User: The target is a HIT family protein from Bacteroidota.

Target sequence: MASIFTKIINGEIPSYKIAENDQYIAILDAFPLVEGHVLVIPKQEVDKIFDLDKETYSGLMDFAYDIAKAIEKAIPCLRVGVAVVGLEVPHVHVHLVPLNSMDDINFKNPKLQLDSTQMYVIAEKIKSSL

Starting minibinder sequence: GNFEGRIYRGTYRVLLQLVKDMGDEELEKELKDAESEEEFEEVKEKIIKKAVEWLKENGINTSYEELYKSIN

Predicted complex (target, then binder):
């Protein structure tokens, strides 16, 4: 059964896309910790990030680097935090989280509920900074 | 007009991305050519009005006021 991220990549489930190439996609997290929380995802469906071959892993992090720079320009924050966890969805995803305090990257926090207009504009802000 | 440095850079950039999404070359040119705050505000209103209808056609139900607030 394809992961939720594979369904998003295939166009079966909508998303707020930031950037995409042949191997990687960046989307807004649908259940964000904070405004500007982005997921960077390889199109290859692999469960654990360190099970990726090194070329795919390195490209993933290079892609994430460019997205993080755009987030930093577009979203007020002290820095962009980076985390890989992966226990909730068995498909590699890199969290990019705008931080103003250590608590902003706490996955136990309640998630923001942003409407579709807010989400669209946040995505446009980040895209405009690429 | 090189007005970008005198306005909120985020607002200008979002409007530019929006006209590119719509494929509206005329509004894109108007935005880039705006030389005053007055000209910028006029083109911003045009873009937001058109974008409300375009977003509805693309599955995002919004209003002028909602989109204006989110952009500014």
């Amino acid at each position: 059964m394809a992961s939720i991220f594979t369904k998003i990549i295939n166009g079966e489930i909508p998303s707020y896309k930031i950037a995409e190439n042949d191997q990687y996609i960046a989307i807004l997290d649908a259940f964000p910790l904070v405004e500007g929380h982005v997921l960077v995802i390889p199109k290859q469906e692999v469960d654990k990030i360190f099970d990726l071959d090194k070329e795919t892993y390195s490209g993933l992090m290079d892609f994430a680097y460019d997205i993080a720079k755009a987030i930093e320009k577009a979203i007020p924050c002290l820095r962009v935090g980076v985390a890989v966890v992966g226990l909730e969805v068995p498909h590699v995803h890199v969290h990019l989280v705008p931080l103003n305090s250590m608590d902003d990257i706490n996955f136990k926090n309640p998630k923001l509920q942003l409407d579709s207009t807010q989400m669209y504009v946040i995505a446009e802000k980040i895209k405009s900074s690429l | 007009g090189n007005f970008e440095g005198r306005i909120y850079r985020g607002t200008y950039r979002v409007l530019l991305q929006l006209v590119k999404d719509m494929g509206d070359e005329e509004l894109e040119k108007e935005l880039k050519d705006a030389e005053s705050e007055e000209e910028f505000e006029e083109v911003k209103e045009k873009i937001i009005k058109k974008a409300v209808e375009w977003l509805k056609e693309n599955g995002i139900n919004t209003s002028y006021e909602e989109l204006y607030k989110s952009i500014n």

All structures and binding effects here are computed predictions, not experimental measurements.

The first variant carries binder mutations L18R and N61H. L18 rests on target Y120, while N61 grazes target S116 and T117. What does the pair do to the strength of the complex?

Advisor: It is predicted to weaken it. No reliable binding arrangement emerges, so neither mutation can be singled out.

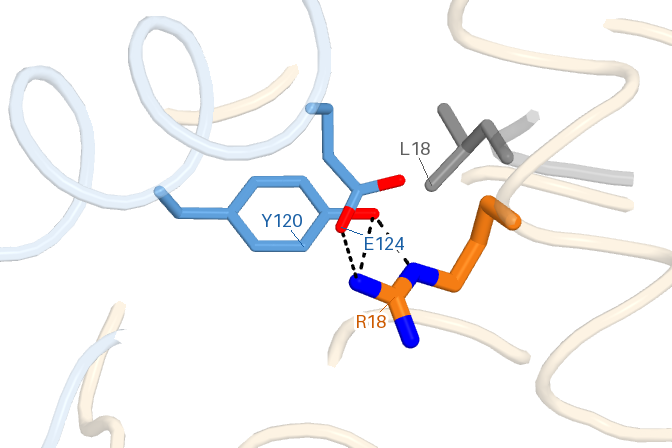
L18R near target Y120 and E124, with the old side chain gray, the new one orange and target residues blue. Only one of the repeated predictions is pictured each time, with dashes for its possible hydrogen bonds; the description keeps to bonds found in a majority of the models.

User: Binder D21 hydrogen-bonds to target Y120 and forms a salt bridge with K127, close to the like-charged E124. Binder I60 contacts target S116 and Y120. Identify the impact of D21R with I60V.

Advisor: Predicted binding strength decreases, and the binder's placement is uncertain. Arginine may repel target K127, or the shorter valine may pack less well.

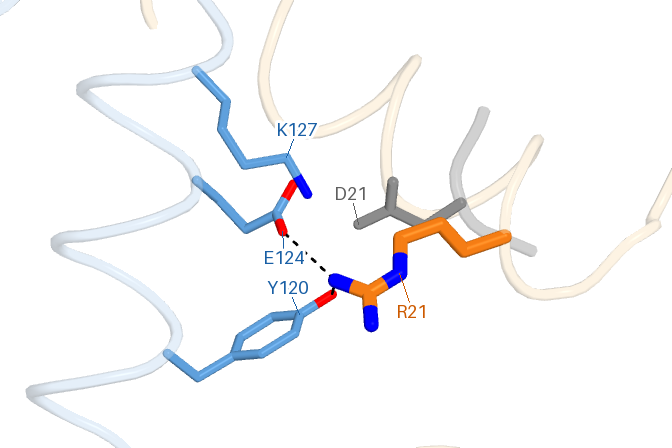
D21R near target Y120, E124 and K127.

User: In binder helix 2, R13 brushes target S128 and S129, and V14 lies against target K125. What is the expected outcome of R13E with V14M?

Advisor: Probably diminished binding. Without a dependable model of the complex, either the charge reversal or the added bulk could be responsible.

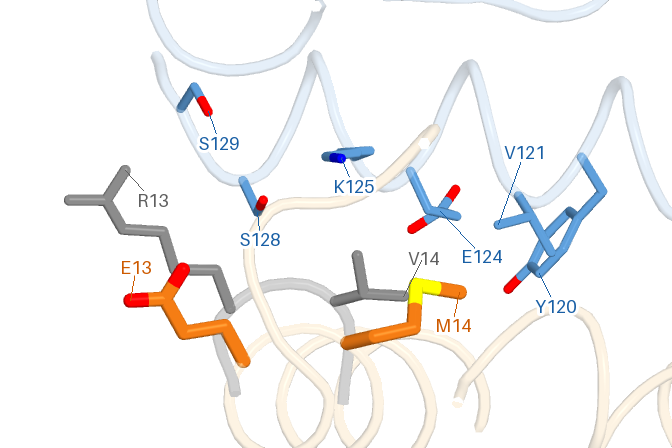
R13E and V14M near target E124, K125, S128 and S129.

User: Binder L18 contacts target Y120, and L67 in helix 5 skims target T117 and V121. Do L18I and L67A make this a weaker binder?

Advisor: Yes, weaker in the prediction, with no clear docking position. Reshaping one leucine and shortening the other may disturb the binder's own packing.

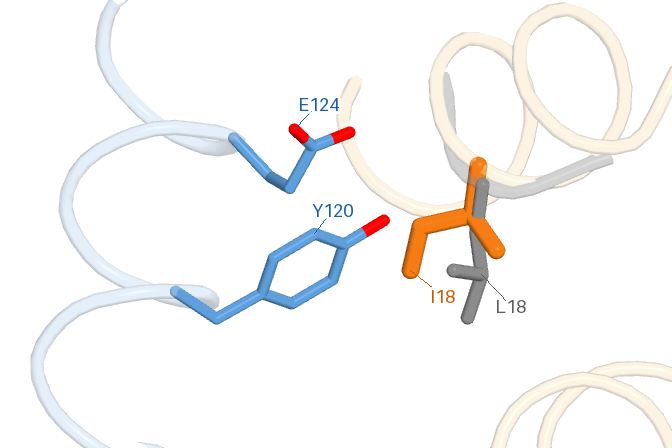
L18I overlaid on the parent's pose, near target Y120 and E124.

User: In binder helix 4, L55 presses on target Y120, which W54 only grazes. What do W54L and L55Y do to the strength of the complex?

Advisor: They are predicted to weaken it, leaving its geometry uncertain. Moving the aromatic bulk along by one position may spoil the fit.

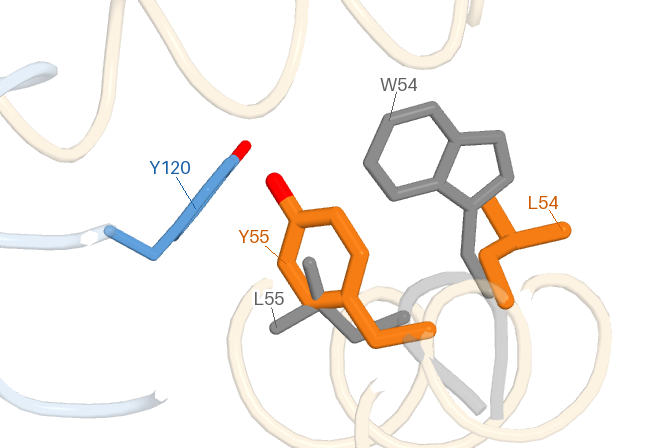
W54L and L55Y overlaid on the parent's pose, near target Y120.

User: Binder I71, in helix 5, sits against target V121. Identify the impact of I71E on binding strength.

Advisor: Computed binding strength decreases. The new contacts are unclear, but a carboxylate is probably a poor partner for nonpolar valine.

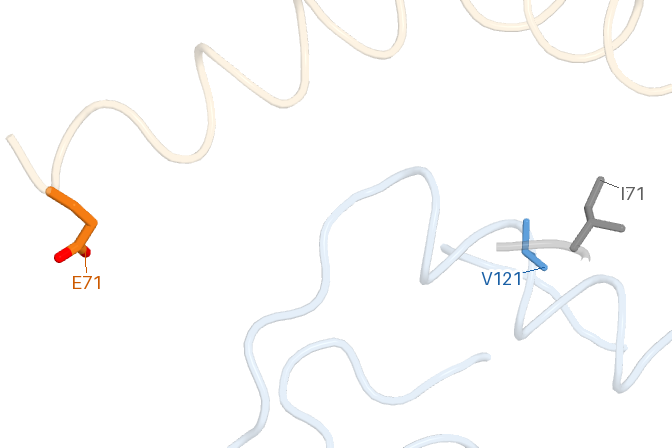
I71E overlaid on the parent's pose, near target V121.

User: Binder D21 bonds with target Y120 and K127, beside E124. What is the expected outcome of D21H alone?

Advisor: Probably diminished binding, with no trustworthy placement. In this parent sequence, aspartate's hydrogen bond and salt bridge may outweigh its repulsion from target E124.

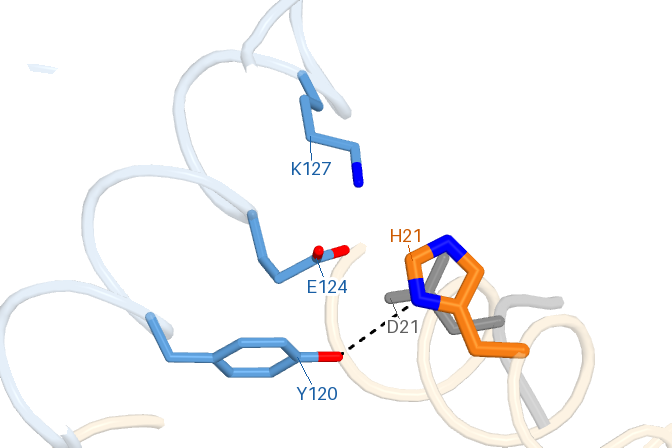
D21H near target Y120, E124 and K127.

User: In binder helix 2, G10 has no consistent target contact, and Q17 leans on target K127. Do G10L and Q17R make this a weaker binder?

Advisor: No, it is predicted to be stronger, and this variant becomes the parent sequence. L10 packs against target A74 and K125. R17 forms a salt bridge with target E124 and lies along K127 and S128, despite sharing the lysine's charge.

Elsewhere, binder R13 gains a hydrogen bond to the backbone of target S128, binder V14 reaches target E124, and binder D21 loses its hydrogen bond to target Y120. Added nonpolar packing and charge pairing may both help anchor helix 2, though their contributions cannot be separated.

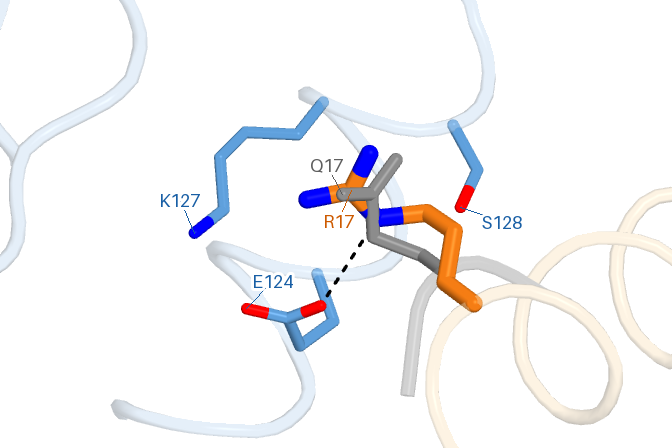
Q17R near target E124, K127 and S128.

User: Binder I71 still contacts target V121. What does I71V do to the strength of the complex?

Advisor: It weakens it greatly in the prediction, and no convincing arrangement remains. Since glutamate also loses here, the position seems to need both nonpolar character and enough reach.

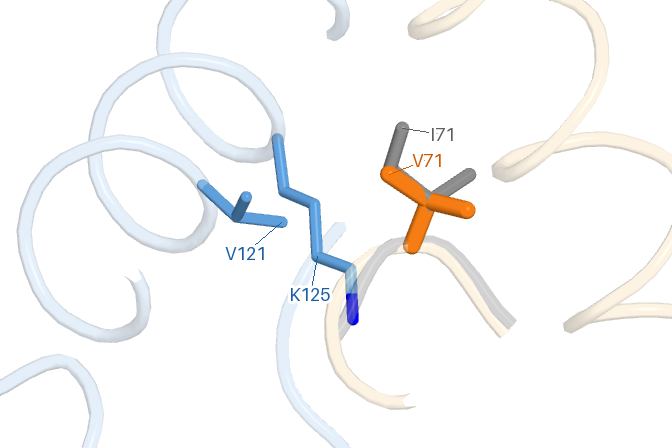
I71V near target V121 and K125.

User: Binder loop residue T62 touches and hydrogen-bonds to target T117. Identify the impact of T62A.

Advisor: Predicted binding strength falls sharply, and the docking becomes uncertain. Alanine lacks threonine's hydroxyl and branching, which probably hold this loop against the target.

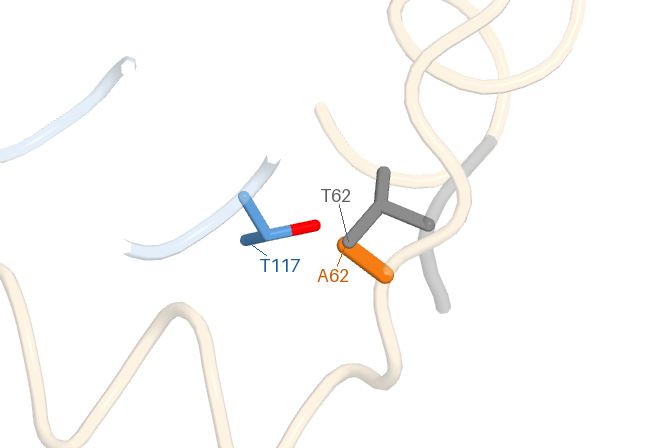
T62A near target T117.

User: Binder L10 contacts target A74 and K125, while binder V14 contacts target E124 and K125. What is the expected outcome of L10P with V14E?

Advisor: Probably much diminished binding, with no reliable structure for the complex. Proline may distort helix 2, and glutamate may repel target E124.

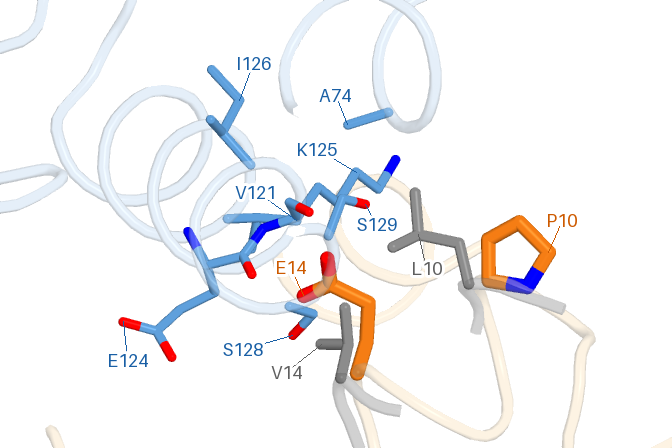
L10P and V14E overlaid on the parent's pose, near target A74, E124 and K125.

User: Binder L18 now only brushes target Y120. Does L18M make this a weaker binder?

Advisor: No, it is modelled as a stronger one, and M18 joins the parent sequence. Methionine touches target Y120 just as lightly, so the contacts do not explain the gain.

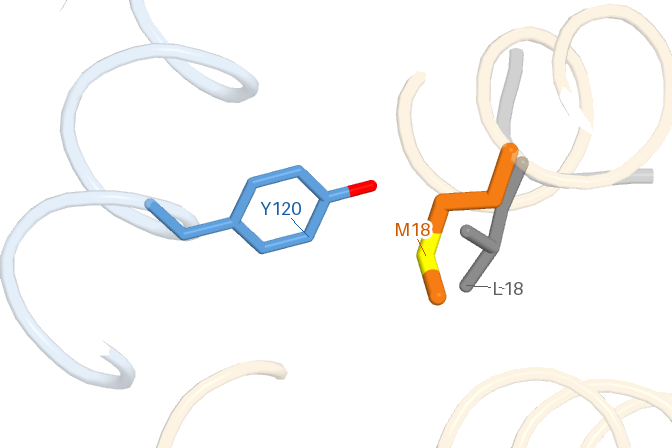
L18M near target Y120.

User: Binder R13 hydrogen-bonds to the backbone of target S128, and binder L55 rests on target Y120. What do R13N and L55E do to the strength of the complex?

Advisor: They are predicted to weaken it severely, leaving the placement unresolved. Asparagine may be too short to reach the backbone, and glutamate may suit the aromatic ring poorly.

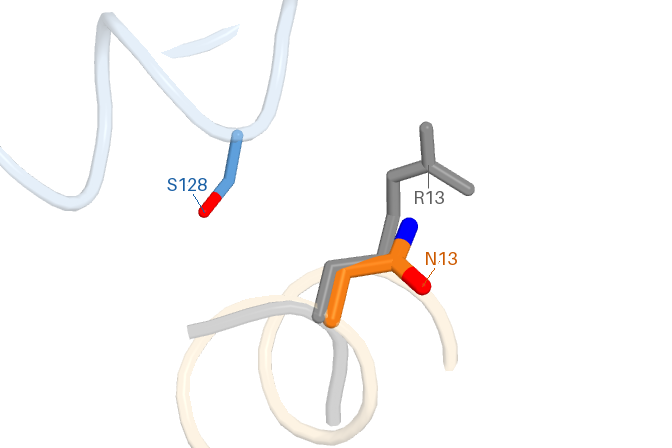
R13N overlaid on the parent's pose, near target S128.

User: Binder D21 now just sits near the like-charged target E124. Binder S70 contacts target V121, and its backbone hydrogen-bonds to target K125. Identify the impact of D21H with S70A.

Advisor: Predicted binding strength increases, and both mutations enter the parent sequence. H21 lightly touches target E124, while A70 keeps serine's contacts.

D21H alone loses in the starting design, where aspartate has bonds to give up. With those gone, replacing it may simply relieve repulsion. Alanine may also favor the helix and suit target V121, so neither mutation earns sole credit.

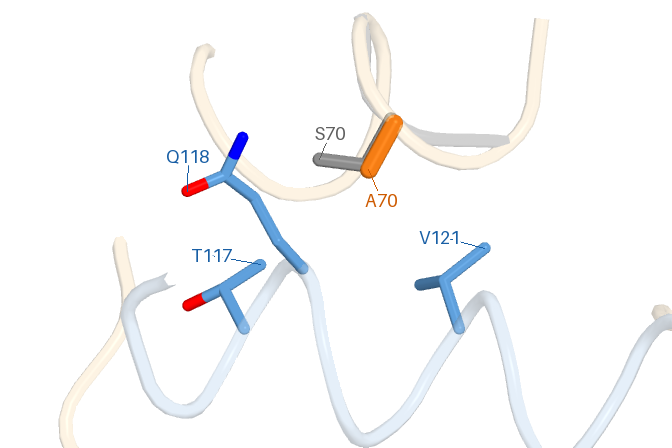
S70A near target T117, Q118 and V121.

User: In binder helix 5, E66 lies near the similarly acidic target D115, and L67 grazes target T117 and V121. What is the expected outcome of E66Y with L67F?

Advisor: Probably much diminished binding. Yet Y66 hydrogen-bonds to target D115 and packs against it and T117, F67 meets target Y120 and V121, and binder M18 settles onto target Y120. These added contacts do not explain the loss.

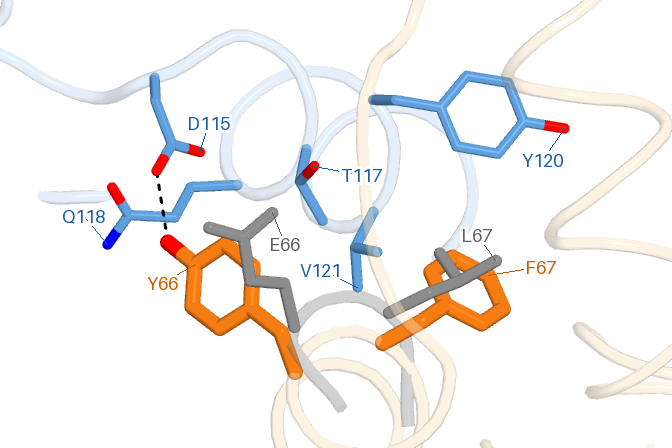
E66Y and L67F near target D115, T117, Y120 and V121.

User: Binder V14 lies against target E124 and K125, and binder L67 skims target T117 and V121. Do V14A and L67I make this a weaker binder?

Advisor: Yes, far weaker by prediction, with no dependable docking. Alanine may leave a gap at the interface, or isoleucine's branching may unsettle helix 5.

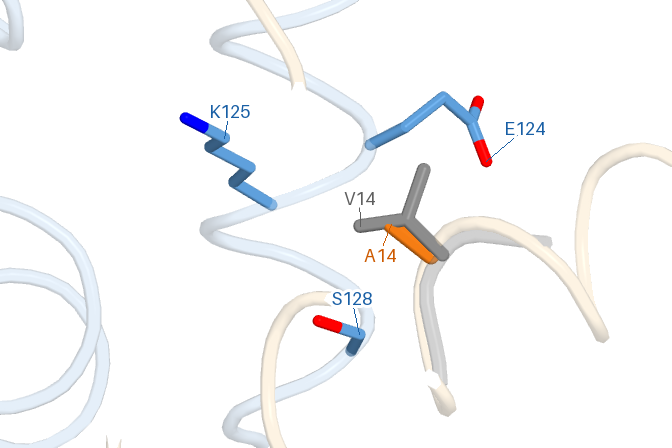
V14A near target E124, K125 and S128.

User: Binder K32 in helix 3 and A51 in helix 4 make no lasting target contact. What do K32E and A51G do to the strength of the complex?

Advisor: Nothing notable is predicted, probably because the new residues also stay off the interface. The parent sequence is kept.

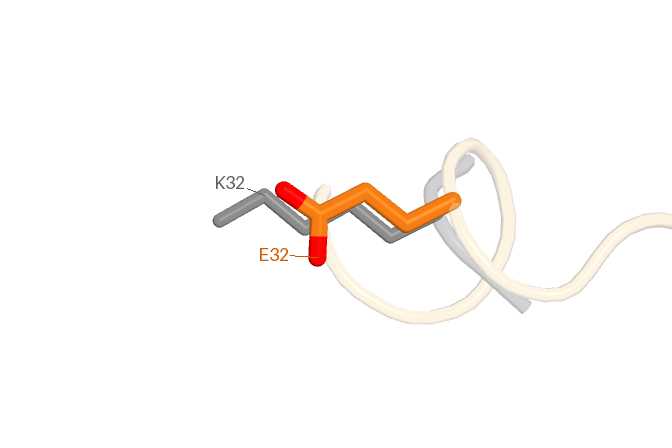
K32E, with no target residue close enough to draw.

User: Binder L10 contacts target A74 and K125, and binder loop residue I60 contacts target S116 and Y120. Identify the impact of L10Q with I60L.

Advisor: Computed binding strength decreases. Q10 keeps both contacts and adds a hydrogen bond to the backbone of target A74, while L60 keeps target Y120 but trades S116 for T117. The new bond may not repay the cost of taking a polar group out of water, or the loop may fit less well.

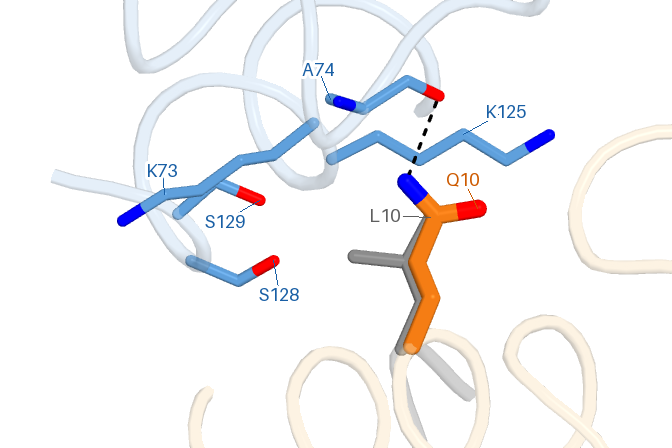
L10Q near target K73, A74 and K125.

User: Which design is best overall, and what does this target want from a binder?

Advisor: The best carries G10L, Q17R, L18M, D21H and S70A. It is predicted to bind far better than the start, with a confidently modelled interface.

Final sequence: GNFEGRIYRLTYRVLLRMVKHMGDEELEKELKDAESEEEFEEVKEKIIKKAVEWLKENGINTSYEELYKAIN

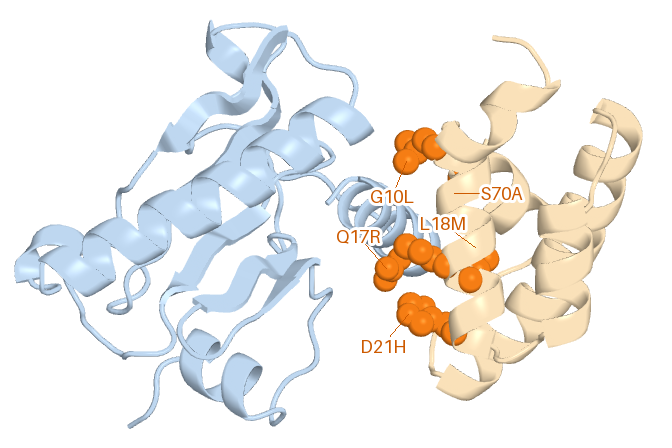
The final complex, with the target pale blue, the binder pale orange and side chains that differ from the start as orange spheres.

The predictions favor nonpolar packing along the target helix spanning S116 to S129. Binder L10 and V14 meet target K125, binder L55 and I60 meet target Y120, and binder A70 and I71 meet target V121. Polar anchors complete the interface: binder R17 pairs with target E124, binder R13 reaches the backbone of target S128, and binder T62 hydrogen-bonds to target T117. At the edge, methionine is favored at binder position 18, while H21 is favored only in the later background, together with A70.

The predictions argue most directly against shortening or charging binder I71 and against trimming T62 to alanine. Paired mutations also caution against proline in helix 2, acidic residues at binder positions 13, 14 and 55, and aromatic residues at 66 and 67, even when they add contacts.